# Designing a minibinder for a DUF3841 protein

The target is a DUF3841 domain-containing protein from a Lentisphaerota bacterium.

Target sequence: MKGQTEPTNSWDWMELLREHPEKASECPCWGEFSPVEWMMILEMHPQFADKCPWEEFDGYSWSTLLRSQPQFADKCNWDELDGAYWWWLLDKQPQFADRCAWEKLSGHDWALVLNFMPEAVKHCRWETLSAQDWSELLRMHPQFADKCQCWDEFTEYDWEWLKEFQEQLVDKYRRISDE

Starting binder sequence: MRLRRRVRKAVKRYFKGFSREMIEEVVEIFTTAPSETEVYYRYRKLAEEKGTKREKRSLLYAYFRVSQEEKR

Predicted complex (target, then binder):
């Protein structure tokens, strides 16, 4: 008998099953895996789905699993996804845009979504974006600059973040107020 | 080298309050992990080793931002 490392908890078993799915029959903790552990198992080994307690999945586990395993969409309770995890999912699986509850997205979520899905702009409520959200959006998508009404709320960090990629916007919109 | 510098800026913006050592460990994860799931996996192990709490959302925001800038 070997004195090798043996799994002693659900996390160890999840790690082992990712590399050695053939050891599934030896696993004593199929009922103990957390949603994150289930997500990490199913990402590599979707054949274990019949054991999964789908009702326990949170928005992070759903959005991350569906990025690589979209066939599990019929198990998903879409109403429980919050806006933060919609951008994460839509980055890889844009076909789910027709299910998206756009009204649940915060300004920060919009700053991320519009980076990879600018056509969603028709759903965007610009007033939800903070100055930080604007600096993040305009850094990659300066074409939206005319929509920004909060330049005077930009902090030094927001201006520096924007300047790295869009110096012309800083030159045009920044009003120096330190004298 | 330029990639690593840009990754560090993104990590600092979303992981405010982390020590410089912790920031560099997260940067190493972002620059060497082969997949999004591996980023999360390595970060979770790092956070447990350091006893640090961390919002999953901040990690995803930083990783996504870096990934989008690399596509530019």
């Amino acid at each position: 008998m070997k004195g090798q490392t043996e799994p002693t908890n659900s996390w160890d078993w999840m790690e082992l099953l990712r590399e050695h799915p053939e050891k599934a029959s030896e696993c004593p903790c199929w009922g103990e895996f957390s949603p994150v552990e289930w997500m990490m198992i199913l990402e590599m080994h979707p054949q274990f789905a019949d054991k999964c307690p789908w009702e326990e999945f949170d928005g992070y586990s759903w959005s991350t699993l569906l990025r690589s395993q979209p066939q599990f969409a019929d198990k998903c309770n879409w109403d429980e996804l919050d806006g933060a995890y919609w951008w994460w999912l839509l980055d890889k699986q844009p076909q789910f845009a027709d299910r998206c509850a756009w009204e649940k997205l915060s300004g920060h979520d919009w700053a991320l979504v519009l980076n990879f899905m600018p056509e969603a702009v028709k759903h965007c409520r610009w007033e939800t974006l903070s100055a930080q959200d604007w600096s993040e959006l305009l850094r990659m998508h300066p074409q939206f600059a005319d929509k920004c009404q909060c330049w005077d709320e930009f902090t030094e960090y927001d201006w520096e973040w924007l300047k790295e990629f869009q110096e012309q916007l800083v030159d045009k919109y920044r009003r120096i107020s330190d004298e | 080298m330029r990639l690593r510098r840009r990754v560090r800026k993104a990590v600092k913006r979303y992981f405010k309050g982390f020590s410089r050592e912790m920031i560099e460990e997260v940067v190493e994860i972002f620059t060497t992990a082969p997949s999004e799931t591996e980023v999360y996996y390595r970060y979770r192990k790092l956070a447990e080793e350091k006893g640090t709490k961390r919002e999953k959302r901040s990690l995803l925001y930083a990783y996504f931002r870096v990934s989008q800038e690399e596509k530019r």

All structures and changes in binding described here are computed predictions, unconfirmed by measurement.

## The binder's helices

Design 1 mutates the binder from Y to L at position 14, Y to E at 41 and R to A at 57. Its parent, the starting sequence, has no reliable pose from which to read contacts. Predicted affinity is lower, and the placement remains uncertain, so the mutations are dropped.

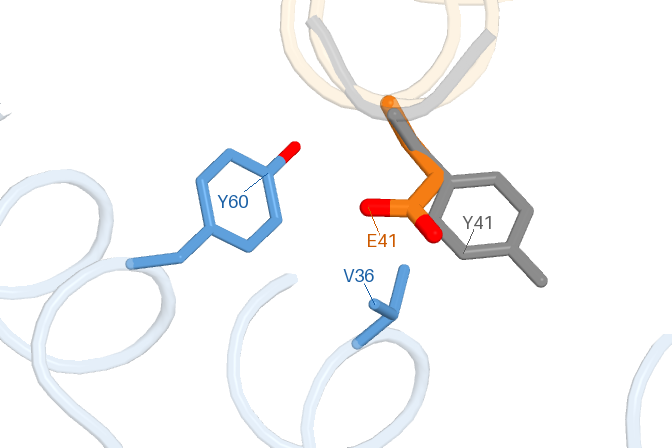
Y to E at 41 by target V36 and Y60, with the old binder overlaid on the new pose (old side chain gray, new orange, target blue). Each close-up shows one of several predicted models, with close polar atoms joined by dashes; the discussion ignores those that don't recur across predictions.

Design 2 changes E to D at position 36, R to H at 57 and Y to M at 61, again without known contacts. Predicted affinity falls, and no dependable pose emerges to explain why.

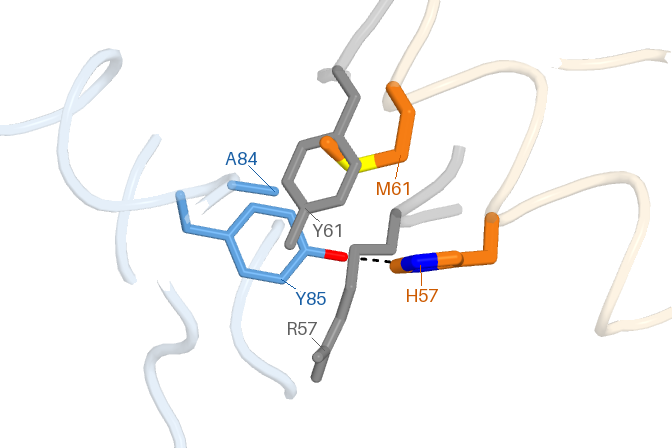
Y to M at 61 and R to H at 57 by target A84 and Y85, with the old binder overlaid on the new pose.

Design 3 gives the same parent A to G at position 10, E to H at 36 and Y to H at 41. It has lower predicted affinity and stays unplaced. Glycine may weaken helix 1, but no contacts support an explanation.

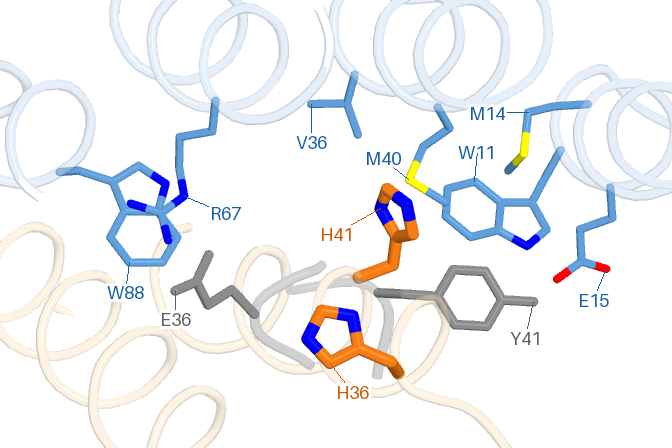
Y to H at 41 and E to H at 36, with target W11, M14, E15, V36, M40, R67 and W88.

Design 4 changes R to A at position 44 and E to R at 48, a turn apart on helix 3 and without established partners. Predicted affinity is far higher, and this becomes the parent. A pose now emerges, with both new residues against target W11. Alanine plausibly makes room for the indole ring while arginine's long chain lies against it, though their contributions cannot be separated.

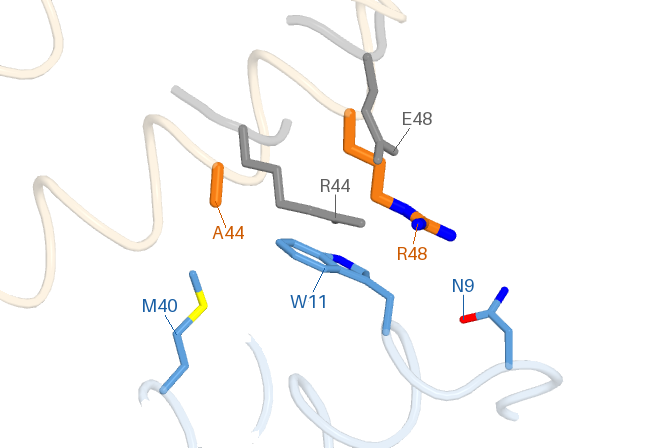
R to A at 44 and E to R at 48, with target N9, W11 and M40.

## Aromatic contacts along helices 1, 3 and 4

Design 5 changes K to R at position 9, Y to F at 41 and F to Y at 64. K9 forms a salt bridge with target E164, Y41 hydrogen-bonds to target E15, and F64 nestles among target W87, W88, D91, L112, N115 and F116. Predicted affinity is lower. R9 keeps the bridge and adds target W161, but F41 cannot make the hydrogen bond and Y64 leaves W88. Removing one hydroxyl and adding another may each be costly.

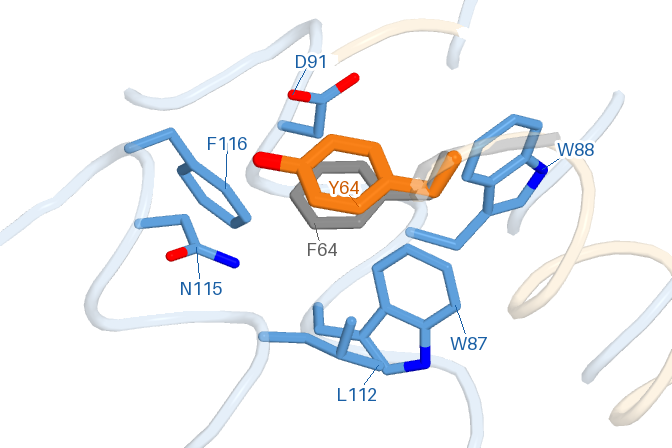
F to Y at 64, with target W87, W88, D91, L112, N115 and F116.

Design 6 changes A to E at position 44, L to I at 59 and E to Y at 69. A44 meets target W11, L59 grazes target Y60, and E69 pairs with target R139 beside M140 and F165. The prediction is for lower affinity. E44 trades W11 for target V36, M40 and Y60, I59 makes no lasting contact, and Y69 replaces the salt bridge with a hydrogen bond. Losing the ring contact or the charge pair could account for it.

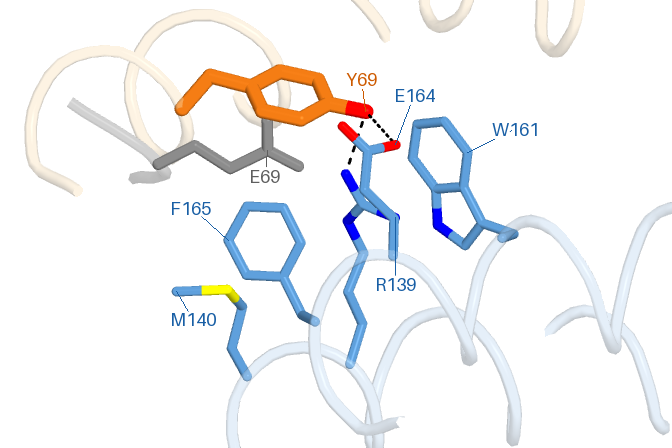
E to Y at 69, with target R139, M140, W161, E164 and F165.

Design 7 changes A to V at position 10, R to K at 57 and L to I at 60. A10 skims target W161, R57 rests on target A84 and Y85, and L60 sits among target Y60, Y85, W87 and W88. Predicted affinity is higher, and all three mutations carry forward. V10 packs against W161, K57 adds a salt bridge to target D82, and I60 keeps the same aromatic neighbors. Fuller packing and the new charge pair are both plausible contributors.

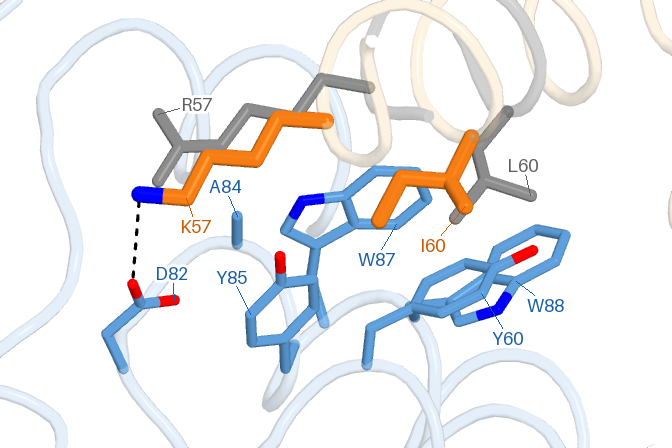
L to I at 60 and R to K at 57, with target Y60, D82, A84, Y85, W87 and W88.

Design 8 changes Y to L at both positions 41 and 61. Y41 lies against target E15, R18 and M40, and Y61 against target W87, H108 and L112; they hydrogen-bond to target E15 and D109, respectively. Predicted affinity is far lower. L41 shifts toward target W11 and M14, L61 keeps its packing partners, and both hydrogen bonds vanish. Tyrosine probably suits these sites by combining a broad ring with a donor for a carboxylate.

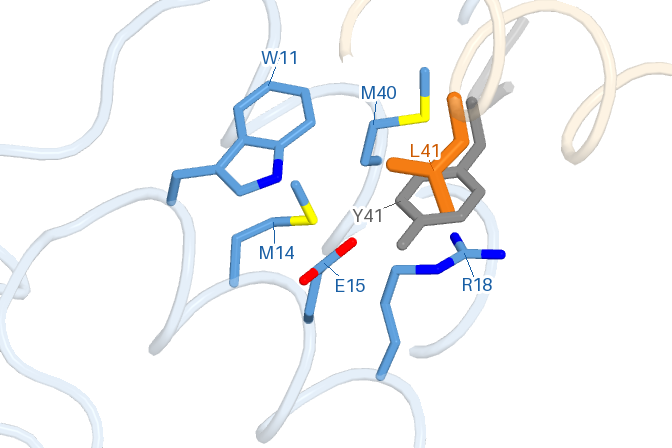
Y to L at 41, with target W11, M14, E15, R18 and M40.

## Helix 3, the following loop and helix 4

Design 9 changes A to S at position 44 and R to N at 48. Both parent residues touch target W11, and A44 also meets target M40. Predicted affinity drops. S44 only brushes target W11 and V36, while N48 has no steady partner, suggesting that short polar side chains cover this hydrophobic patch poorly.

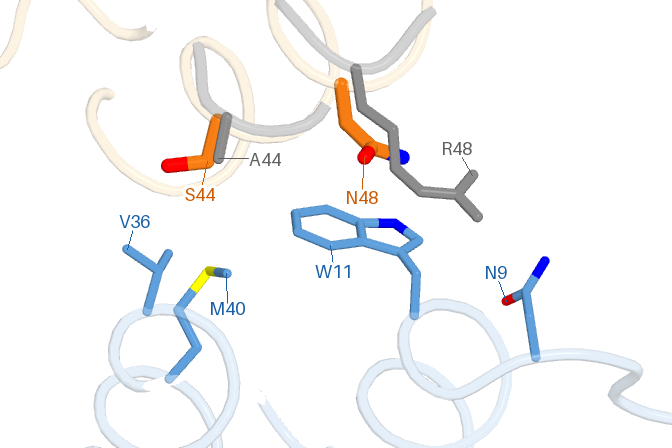
A to S at 44 and R to N at 48, with target N9, W11, V36 and M40.

Design 10 changes E to D at position 36, R to P at 48 and R to M at 54. E36 pairs with target R67, R48 lies on target W11, and R54, in the loop, touches target V36. The result is lower predicted affinity. D36 preserves the salt bridge, M54 moves to target Y60, and P48 loses W11. Proline is the likeliest cause, since it also tends to disrupt helices.

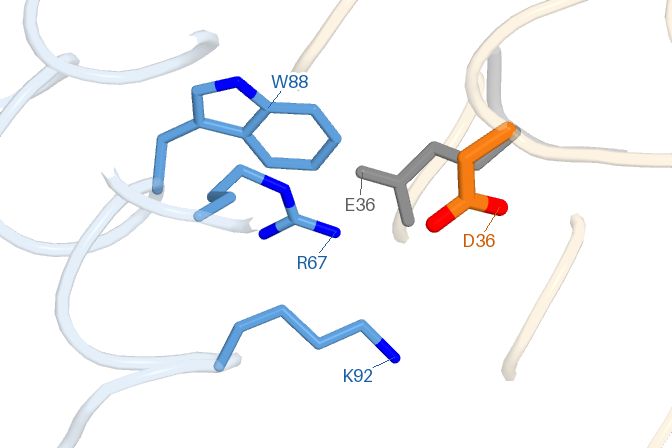
E to D at 36, with target R67, W88 and K92.

Design 11 changes T to R at position 37, K to L at 57 and Y to R at 61. T37 touches target E43, K57 bridges to target D82, and Y61 bonds to target D109 while packing beside W87. Predicted affinity is much lower, and the pose becomes unreliable. Losing Y61 may matter, as in design 8, but there are no trustworthy contacts to confirm it.

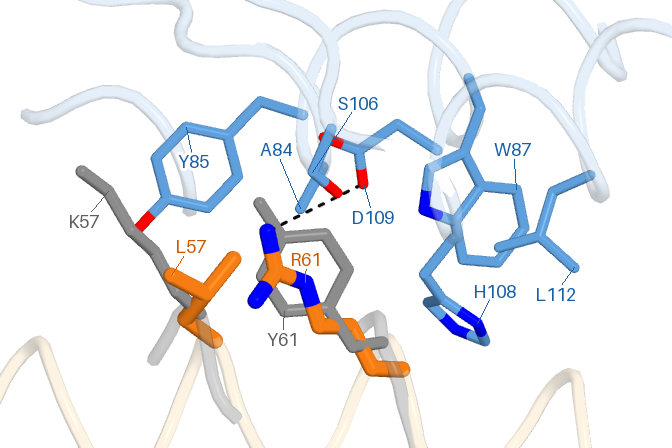
Y to R at 61 and K to L at 57, with target A84, Y85, W87, S106, H108, D109 and L112.

## Helix 1 and its neighbors

Design 12 changes K to R at position 9, R to L at 54 and Q to L at 68. K9 contacts target W161 and E164, R54 touches target V36, and Q68 meets target N115 and M140, hydrogen-bonding to the former. Predicted affinity rises, making this the new parent. R9 keeps W161, while binder R5 and R6 take over pairing with E164. The leucines retain the old packing partners, and their nonpolar chains may suit V36 and M140 better. R9 also appeared in design 5, so it does not guarantee a gain.

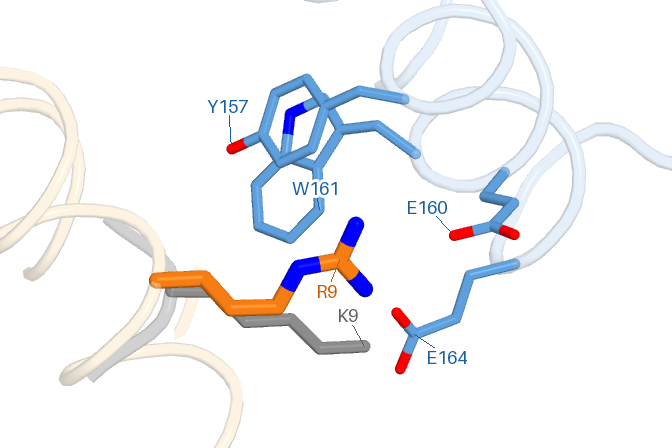
K to R at 9, with target Y157, E160, W161 and E164.

Design 13 changes R to F at position 9, Y to N at 14 and R to M at 48. R9 rests on target W161, Y14 hydrogen-bonds to target H108 and E136, and R48 covers target W11. Predicted affinity is about unchanged, so the parent stays. F9 adds target Y157, perhaps offsetting the bonds N14 loses. M48 still covers W11, suggesting that a long chain can serve without positive charge.

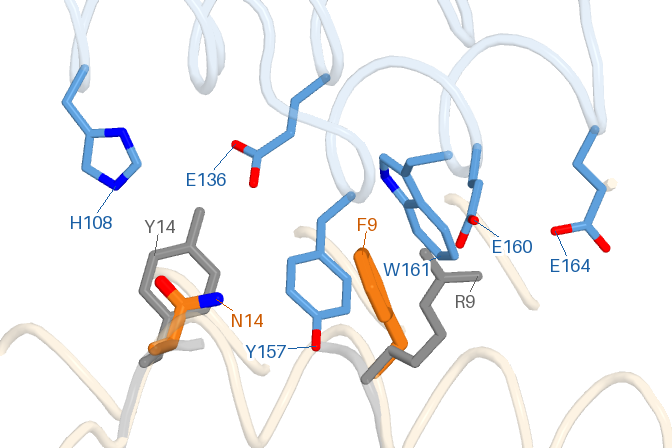
R to F at 9 and Y to N at 14, with target H108, E136, Y157, E160, W161 and E164.

Design 14 changes R to I at position 13, R to E at 48 and K to A at 57. R13 forms salt bridges with target D133 and E136, R48 touches target W11, and K57 contacts target D82, A84 and Y85. Predicted affinity falls sharply. E48 still reaches W11, but I13 only grazes target Q132, and A57 hardly meets Y85. Stripping positive charge from a binder facing an acidic target may explain the combined loss.

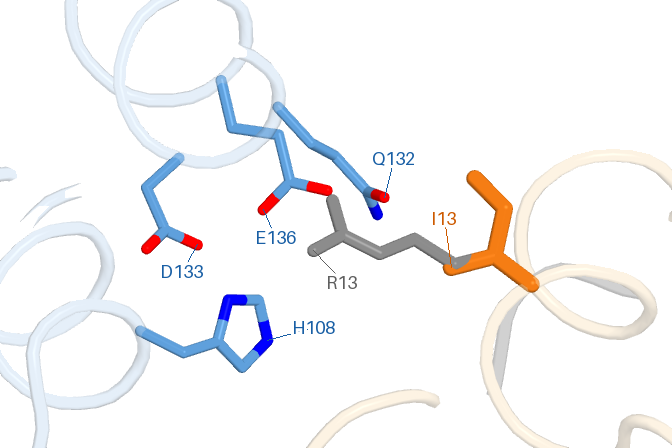
R to I at 13, with target H108, Q132, D133 and E136.

Design 15 changes V to Y at position 10 and K to V at 57, where the parent touches target W161 and target D82, A84 and Y85, respectively. Predicted affinity holds roughly level, and the parent is retained. Y10 hydrogen-bonds to W161 and reaches target E136, while V57 keeps A84 and Y85. The D82 salt bridge is either dispensable or compensated.

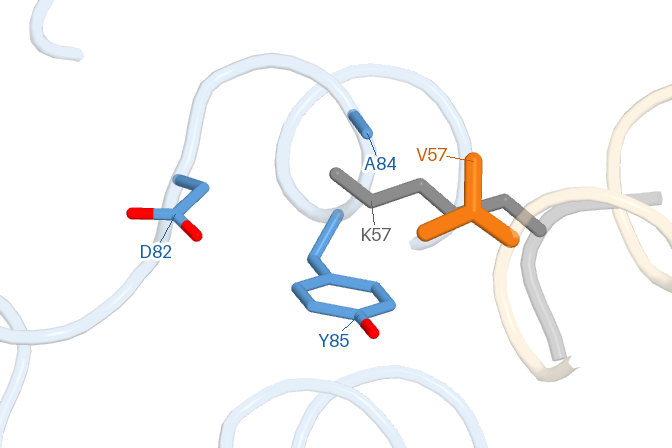
K to V at 57, with target D82, A84 and Y85.

Design 16 changes R to I at position 9 and R to Y at 13. R9 lies on target W161, and R13 engages target Q132, D133 and E136. Far lower affinity is predicted, with no dependable pose. Either arginine is replaced elsewhere without a net loss, so the cause may be these particular side chains or their combination.

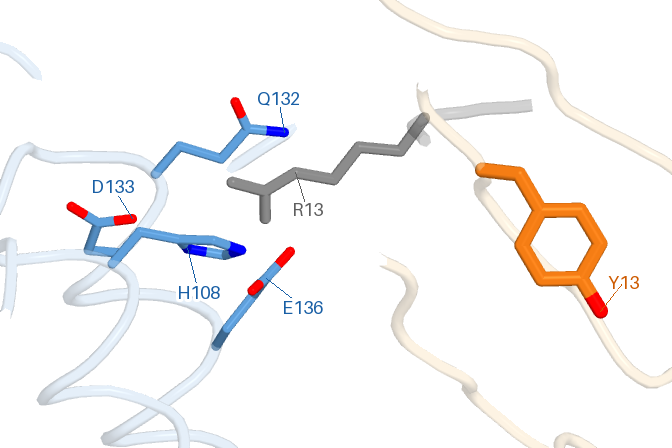
R to Y at 13, overlaid on the parent's pose, with target H108, Q132, D133 and E136.

Design 17 changes R to N at position 6, R to T at 13 and F to M at 64. R6 pairs with target E164 but lies near the like-charged R139, R13 bridges to target D133 and E136, and F64 fills its pocket beside target W87. Predicted affinity is about the same, and the parent stays. N6 and T13 lose steady contact, while M64 touches target W87, W88 and D91. Relieved repulsion might help, but the contacts do not explain this tolerance. R13 appears not to be essential.

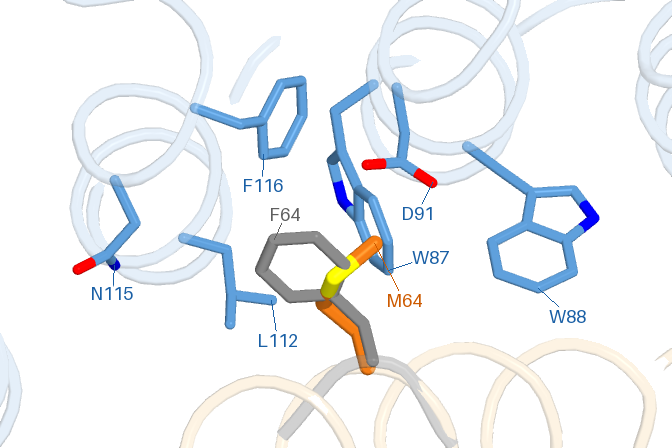
F to M at 64, with target W87, W88, D91, L112, N115 and F116.

## The whole interface

The best overall is design 12, which also carries the mutations of designs 4 and 7. It has a confident pose and far higher predicted affinity than the start.

Final binder sequence: MRLRRRVRRVVKRYFKGFSREMIEEVVEIFTTAPSETEVYYRYAKLAREKGTKLEKKSLIYAYFRVSLEEKR

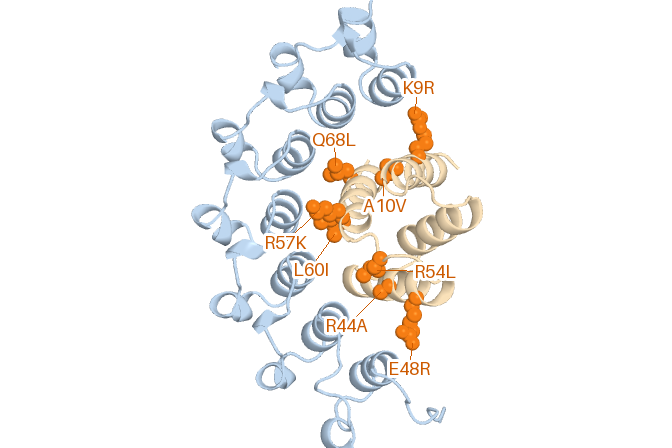
The final complex, with the target pale blue, the binder pale orange and side chains differing from the start as orange spheres.

The predictions favor covering the target's exposed aromatic rings and pairing with nearby acids, although combined mutations leave each position's share uncertain. On binder helix 3, they favor alanine at 44 and a long arginine or methionine at 48 against target W11, with tyrosine at 41 bonding to target E15.

On helix 4, they favor isoleucine at 60 in the target's aromatic cluster, tyrosine at 61 reaching target D109, and phenylalanine or methionine at 64 beside target W87. Lysine or valine fits at 57, and leucines at 54 and 68 meet target V36 and M140. Helix 1 is more accommodating, with arginine or phenylalanine at 9 and valine or tyrosine at 10 covering target W161.

The predictions disfavor designs that replace the tyrosines at 41 and 61, put polar residues at 44 or asparagine or proline at 48, remove the charge pair between binder E69 and target R139, or place isoleucine or tyrosine at 13.